# Tuning a minibinder against Veg protein, swap by swap

The target is Veg protein.

Target sequence: MSTRLTLNSIRKSIEDHVGEKVKLRANGGRKKILENEGILESVHPSIFVVRLQKDTQRKVTYSYSDVLTKTVQLDFVG

Starting binder: DPNMSLKQAKRWIVRNYPRLRPAIRQHDYRRIRRIARRIIRVGRKHPHLDNLAQLLVEMAQEVIKDVDVIERSEAQ

Here is the predicted structure of the unmutated complex.
Amino acid sequence: MSTRLTLNSIRKSIEDHVGEKVKLRANGGRKKILENEGILESVHPSIFVVRLQKDTQRKVTYSYSDVLTKTVQLDFVG
Amino acid sequence: DPNMSLKQAKRWIVRNYPRLRPAIRQHDYRRIRRIARRIIRVGRKHPHLDNLAQLLVEMAQEVIKDVDVIERSEAQ
Repeated sequence: MSTRLTLNSIRKSIEDHVGEKVKLRANGGRKKILENEGILESVHPSIFVVRLQKDTQRKVTYSYSDVLTKTVQLDFVG
Repeated sequence: DPNMSLKQAKRWIVRNYPRLRPAIRQHDYRRIRRIARRIIRVGRKHPHLDNLAQLLVEMAQEVIKDVDVIERSEAQ
């Protein structure tokens, strides 16, 4: 399976959730889980943007490769 | 760099592409463009890159396009 096809599949699964609340889980090493919550603000061909709940003036951006490698995990919860 | 061999170019691209991640995460548009443009320049000078290095060059091109869209939307 090509990496390009997998990245495209990840993007398509995320783009249906624009505007929705998302929980971000990043593996901080040594079994630490770093969690943030926000709104999936925009989706682009290679990257997506989340506006953070705890500091609404801040955005974080991730690539779909970050999702592929599980550097960040998304959970779309209402 | 015109003196960079094909093997050196591949290694350089693979080593430097991950530097985009923190710049992307921080919305550092100038740094994103600087890193991505250098990756693209090396790729243009070495048209026989292997599949991985070629994919990374293409992804850098897509990132610049996305940054342009995001930056424009934030200016409104």

Every structure and outcome here comes from a predictive model rather than an experiment, so real binding may differ.

## Step 1: I24L + E62W + I70S

Binder I24 sits in helix 1, and E62 and I70 in helix 3. The starting design cannot be placed reliably on the target, so none has a known partner.

Predicted binding is weaker, and the variant has no dependable placement either. Trading a charge for a bulky aromatic and a hydrophobe for serine changes helix 3 considerably, but no contacts show what matters.

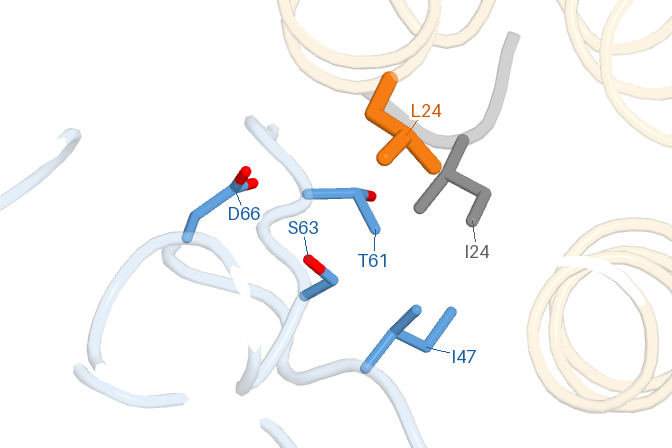
Binder swap I24L near target I47, T61, S63 and D66, with the old side chain gray, the new one orange and target residues blue. Here and below, any dashes link polar atoms that lie close in one sampled model; only those that persist from model to model count as bonds in the text.

## Step 2: R25T + E58V + I70L

The starting design remains the current lead, its contacts undefined. Charged R25 in binder helix 1 and E58 in helix 3 become neutral, while I70 becomes its isomer.

This set underperforms in silico and leaves the docking uncertain. Threonine and valine are beta-branched and less suited to helices than the residues they replace, which may contribute.

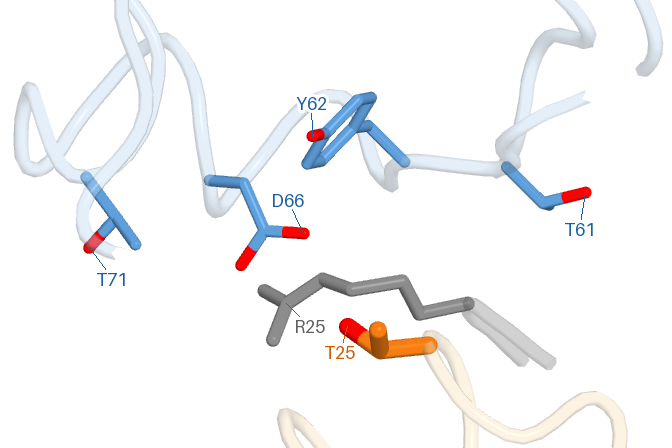
Binder swap R25T with target T61, Y62, D66 and T71.

## Step 3: R25K + E58K + D66L

Binder position 25 keeps its positive charge, while helix 3 gives up two acids of unknown role.

The swaps are predicted to diminish binding, and no clear binding mode emerges. The binder becomes more positive, though that cannot be tied to the result.

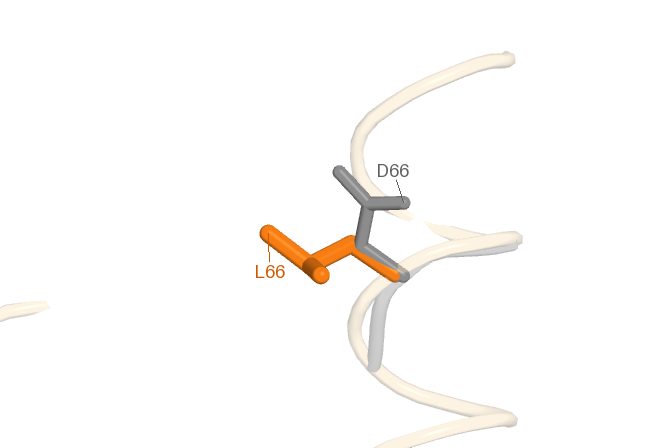
Binder swap D66L, with the old binder laid onto the new pose and no target residue close enough to draw.

## Step 4: R21V + E62R + V69L

Here binder helix 1 loses an arginine, and helix 3 takes a charge reversal and a larger hydrophobe. None of the old residues has an assignable contact.

The combination is predicted to be deleterious. The complex stays poorly defined, leaving the cause open.

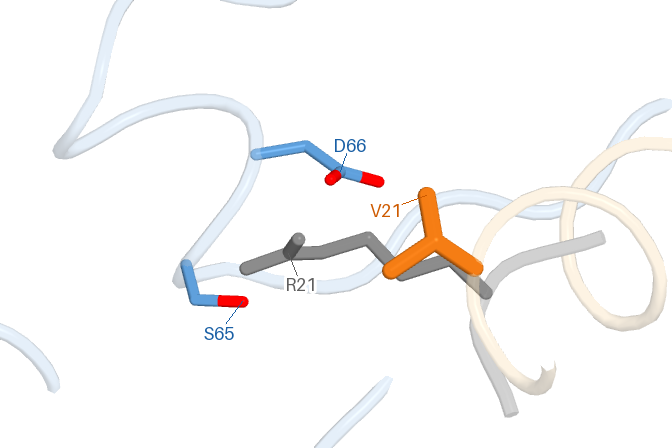
Binder swap R21V with target S65 and D66.

## Step 5: R25F + D66S + E74K

An aromatic replaces R25 in binder helix 1, and two acids in helix 3 become serine and lysine. Their original partners, if any, are unknown.

Predicted binding weakens, again without a trustworthy docking. Lost charge pairing is conceivable, but nothing here demonstrates it.

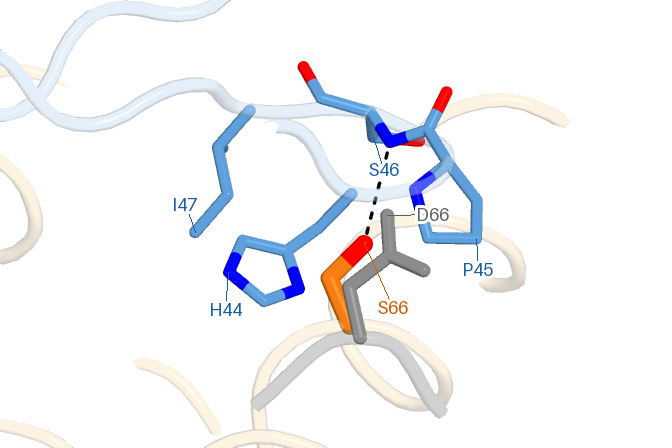
Binder swap D66S with target H44, P45, S46 and I47.

## Step 6: R21K + E58Q + D66N

These swaps are conservative: one base for another in binder helix 1, and two acids turned into amides in helix 3. There are no established contacts to compare.

The variant underperforms the current lead in silico and has no settled position. Preserving side-chain shape while removing negative charge offers no rescue here.

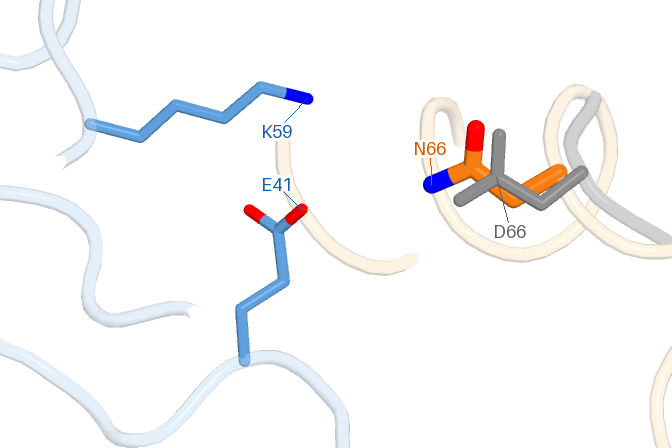
Binder swap D66N with target E41 and K59, the old binder laid onto the new pose.

## Step 7: R25F + V69P + I70V

Phenylalanine appears again at binder position 25, now with swaps at two adjacent helix 3 residues whose contacts are likewise undetermined.

The trio is predicted to diminish binding, and placement remains doubtful. Proline lacks the backbone NH a helix needs, so V69P may distort helix 3.

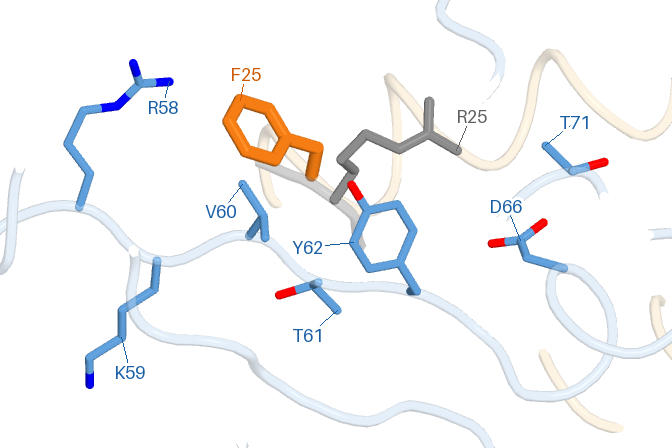
Binder swap R25F with target R58, K59, V60, T61, Y62, D66 and T71.

## Step 8: H27Y + V63I + D66E

Binder H27 lies in a loop, and V63 and D66 in helix 3, all without known partners. Each side chain grows.

Predicted binding is weaker. The model still finds no convincing arrangement, so it cannot show whether the extra bulk is responsible.

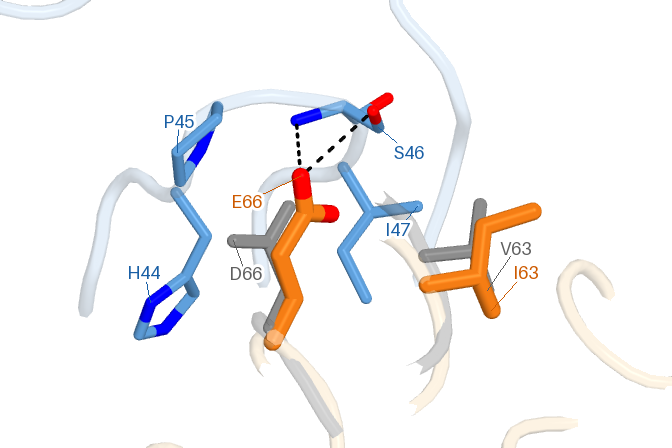
Binder swaps D66E and V63I with target H44, P45, S46 and I47.

## Step 9: R21W + I24V + D66W

Tryptophans replace a charged residue in each of binder helices 1 and 3, and I24 shortens. The old contacts are unresolved.

These swaps are predicted to be deleterious, with the docking still ambiguous. Large aromatics usually need a matching pocket, and none is evident.

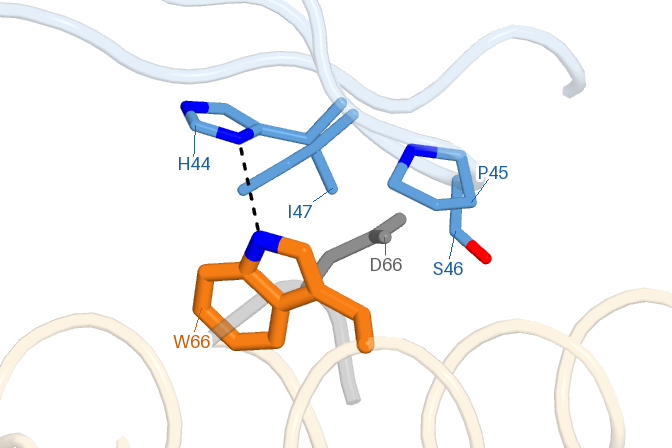
Binder swap D66W with target H44, P45, S46 and I47.

## Step 10: Y17F + P22A + L52F

In binder helix 1, Y17 loses its hydroxyl and P22 becomes alanine. In helix 3, L52 becomes aromatic. None has a defined contact beforehand.

Predicted binding is much stronger, and this variant becomes the current lead, with all three swaps carried forward.

The binder now docks in a well-defined way, yet F17 only grazes target S65, and A22 and F52 make no consistent target contact. Unchanged residues form the interface, including binder I24 against target I47, T61 and Y62, and binder R25 paired with target D66. The benefit may therefore be indirect: replacing proline could steady helix 1 just before these residues, and the phenylalanines could improve the binder's own packing. No swap can be credited alone.

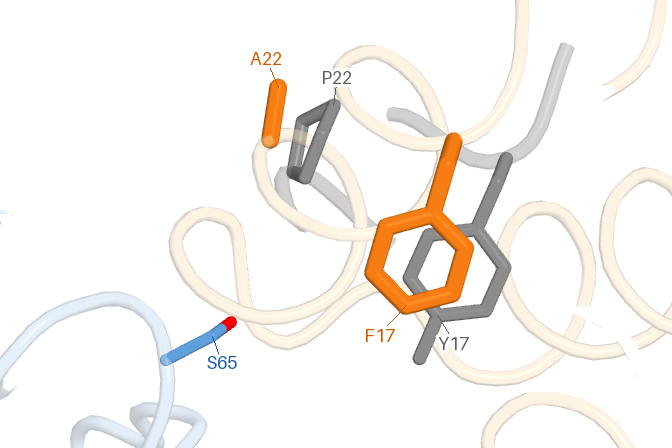
Binder swaps Y17F and P22A with target S65.

## Step 11: I24L + E58R + V63A

Binder I24 nestles against target strand residues I47, T61 and Y62, with a backbone hydrogen bond to T61. Binder E58 forms a salt bridge with target R4, and V63 brushes target S46 and I47.

The variant underperforms badly in silico and loses its defined docking. E58R puts a positive charge where the target's arginine had an acidic partner, a plausible source of repulsion. Leucine may also fit the strand surface less well than isoleucine.

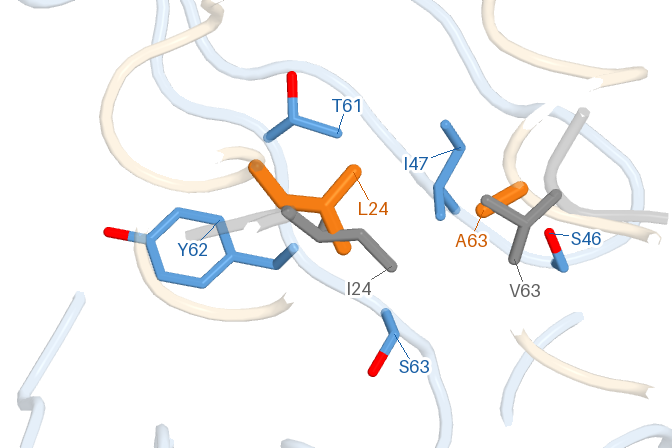
Binder swaps I24L and V63A with target S46, I47, T61, Y62 and S63.

## Step 12: R25K + N51D + E62R

Binder R25 rests against target Y62, D66 and T71 and forms a salt bridge with that aspartate. In helix 3, N51 has no lasting target contact, while E62 pairs with target R4 and hydrogen-bonds to target S46.

The set is predicted to diminish binding sharply, and the placement becomes unreliable. Lysine keeps the charge but lacks arginine's flat, hydrogen-bonding guanidinium group. E62R also brings a like charge toward target R4. Either could explain the loss.

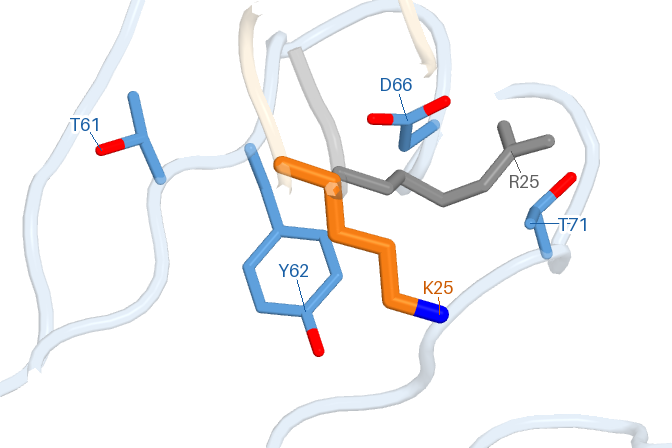
Binder swap R25K with target T61, Y62, D66 and T71.

## Step 13: F17D + E62F + V67P

Binder F17 skims target S65, E62 engages target R4 and S46, and V67 in helix 3 lightly touches target I47.

Predicted binding is far weaker, with no reliable complex. Proline probably disrupts helix 3 along its binding face, and aspartate may undo packing that F17 provides within the binder. Phenylalanine also cannot make E62's polar contacts.

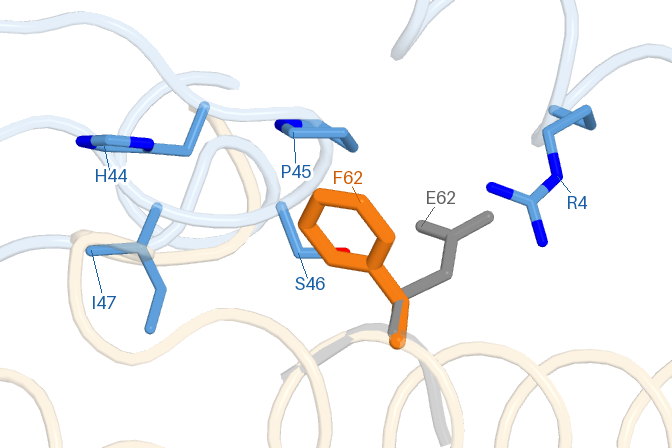
Binder swap E62F with target R4, H44, P45, S46 and I47, the variant laid onto the earlier design's pose.

## Step 14: R25Q + E62M + V69A

Binder R25 and E62 hold salt bridges to target D66 and R4 respectively, while V69 just reaches target H44.

The combination is predicted to be strongly deleterious, although the binder stays docked.

Q25 still lies against target Y62 and hydrogen-bonds to target D66, but loses the salt bridge and the packing on D66 and T71. M62 leans on target P45 and S46, and A69 still skims H44. Binder H27 loses its hydrogen bond to target T61 and gains packing on K59. Binder D66 loses a hydrogen bond to the target I47 backbone and gains one to S46. Removing two salt bridges at once is a likely cause, with the substitute contacts apparently too little to compensate.

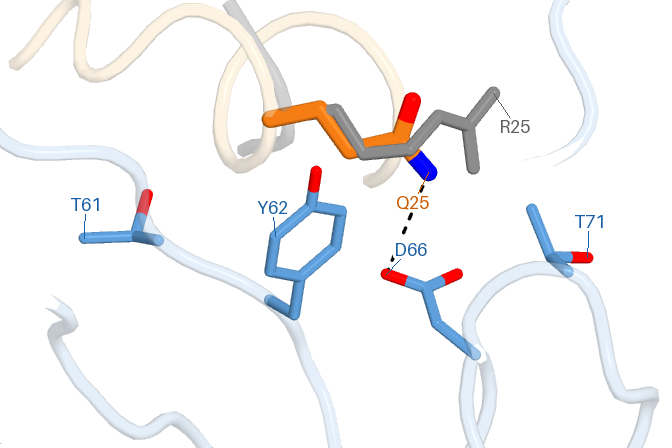
Binder swap R25Q with target T61, Y62, D66 and T71.

## Step 15: V14I + P18T + V63G

Binder V14 and P18 in helix 1 have no persistent target contacts. V63 in helix 3 sits at the edge of contact with target S46 and I47.

These swaps are predicted to boost binding, and all three pass into the new current lead.

I14 and T18 make no regular target contact either, but G63 forms a backbone hydrogen bond to target S46. Binder R21 gains hydrogen bonds to target S65 and T71, and F52 now packs against target T3. Meanwhile, binder E62 loses its bonds to target R4 and S46, and H27 its packing on target T61.

Glycine may let helix 3 approach the target loop more closely, and removing another proline may help helix 1, but the effects cannot be separated. Smaller is not automatically better, since alanine at 63 was part of an underperforming set in step 11.

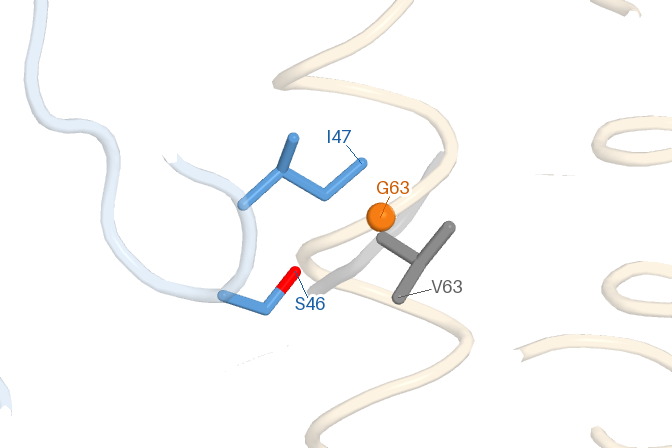
Binder swap V63G with target S46 and I47.

## Step 16: L55E + M59T + G63T

All three positions lie in binder helix 3. L55 packs against target T3 and R4, and M59 against target L7. The backbones of M59 and G63 both hydrogen-bond to target S46.

The variant underperforms the current lead in silico.

E55 hydrogen-bonds to target S2 and the R4 backbone and still packs on R4, while T59 hydrogen-bonds to R4. T63 only brushes target S46 and I47. Binder E62 regains its salt bridge and H27 its packing on target T61, but R21 trades its hydrogen bonds to target S65 and T71 for packing on S65. The new polar contacts seem not to repay the lost L7 packing and the backbone bonds to S46.

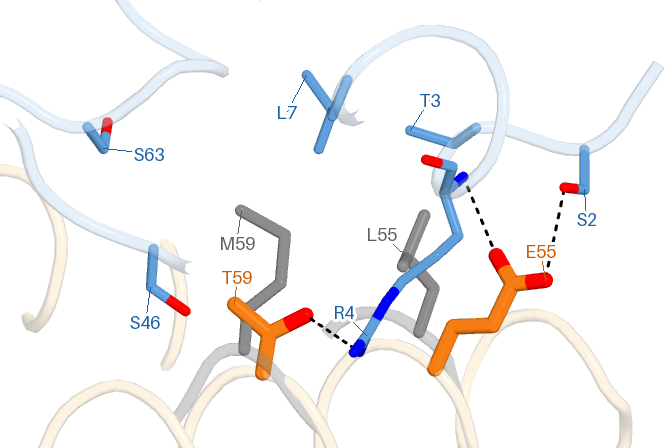
Binder swaps L55E and M59T with target S2, T3, R4, L7, S46 and S63.

## Step 17: R25E + F52P + L55Q

Binder R25 lies against target Y62 and T71 and pairs with target D66. Binder F52 and L55 cover target T3, with L55 also reaching R4.

Predicted binding drops steeply, and no dependable docking remains. Glutamate would likely repel target D66, while proline and glutamine probably weaken helix 3 and its nonpolar contact with the target's N-terminal helix.

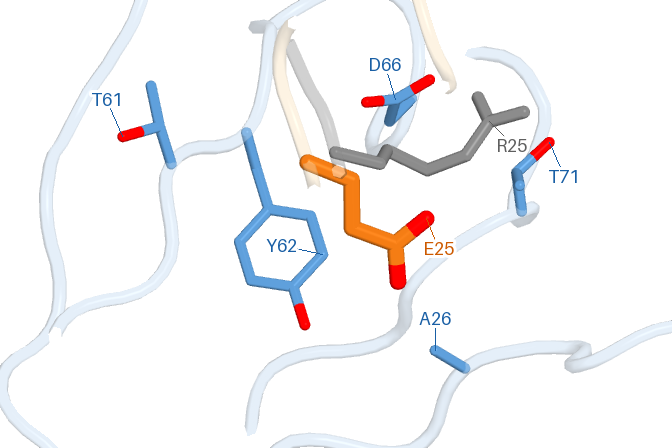
Binder swap R25E with target A26, T61, Y62, D66 and T71.

## What this target wants from a binder

The best design is the step 15 lead, carrying V14I + Y17F + P18T + P22A + L52F + V63G. Its interface is confidently modelled, and its predicted binding is much stronger than the starting design's.

Final binder: DPNMSLKQAKRWIIRNFTRLRAAIRQHDYRRIRRIARRIIRVGRKHPHLDNFAQLLVEMAQEGIKDVDVIERSEAQ

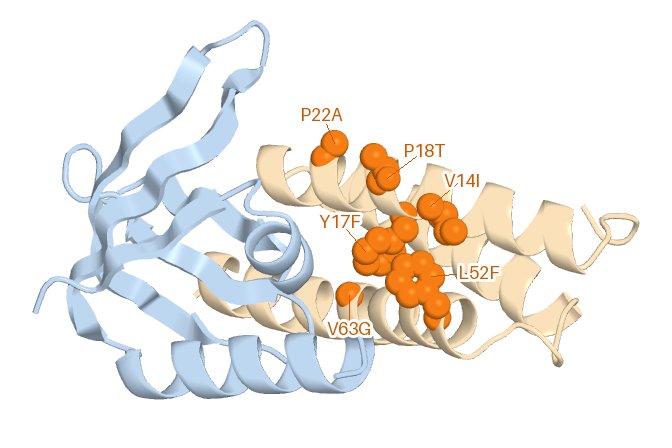
The whole final complex, with the target pale blue, the binder pale orange and side chains that differ from the start as orange spheres.

In and just after binder helix 1, the predictions favor arginines at 21 and 25, both pairing with target D66. R21 also hydrogen-bonds to target S65, T69 and T71, while R25 packs on Y62 and T71. Isoleucine at binder position 24 suits target I47, T61 and Y62, and H27 adds a hydrogen bond to T61.

Along binder helix 3, they favor hydrophobic F52, L55 and M59 against target T3, R4 and L7, and I70 against target H44 and V49. Acids at binder 58 and 74 meet target R4 and K59. At the target's H44–S46 loop, glycine at binder 63 appears to allow a close backbone approach, binder D66 hydrogen-bonds to S46 and the I47 backbone, and E62 rests on P45.

The predictions disfavor replacing binder R25, putting positive charge opposite target R4, making the hydrophobic patch polar, and adding proline to helix 3. Both improving steps remove a helix 1 proline, which suggests that the binder's own shape matters too. Because every swap comes in a group, these preferences remain inferences.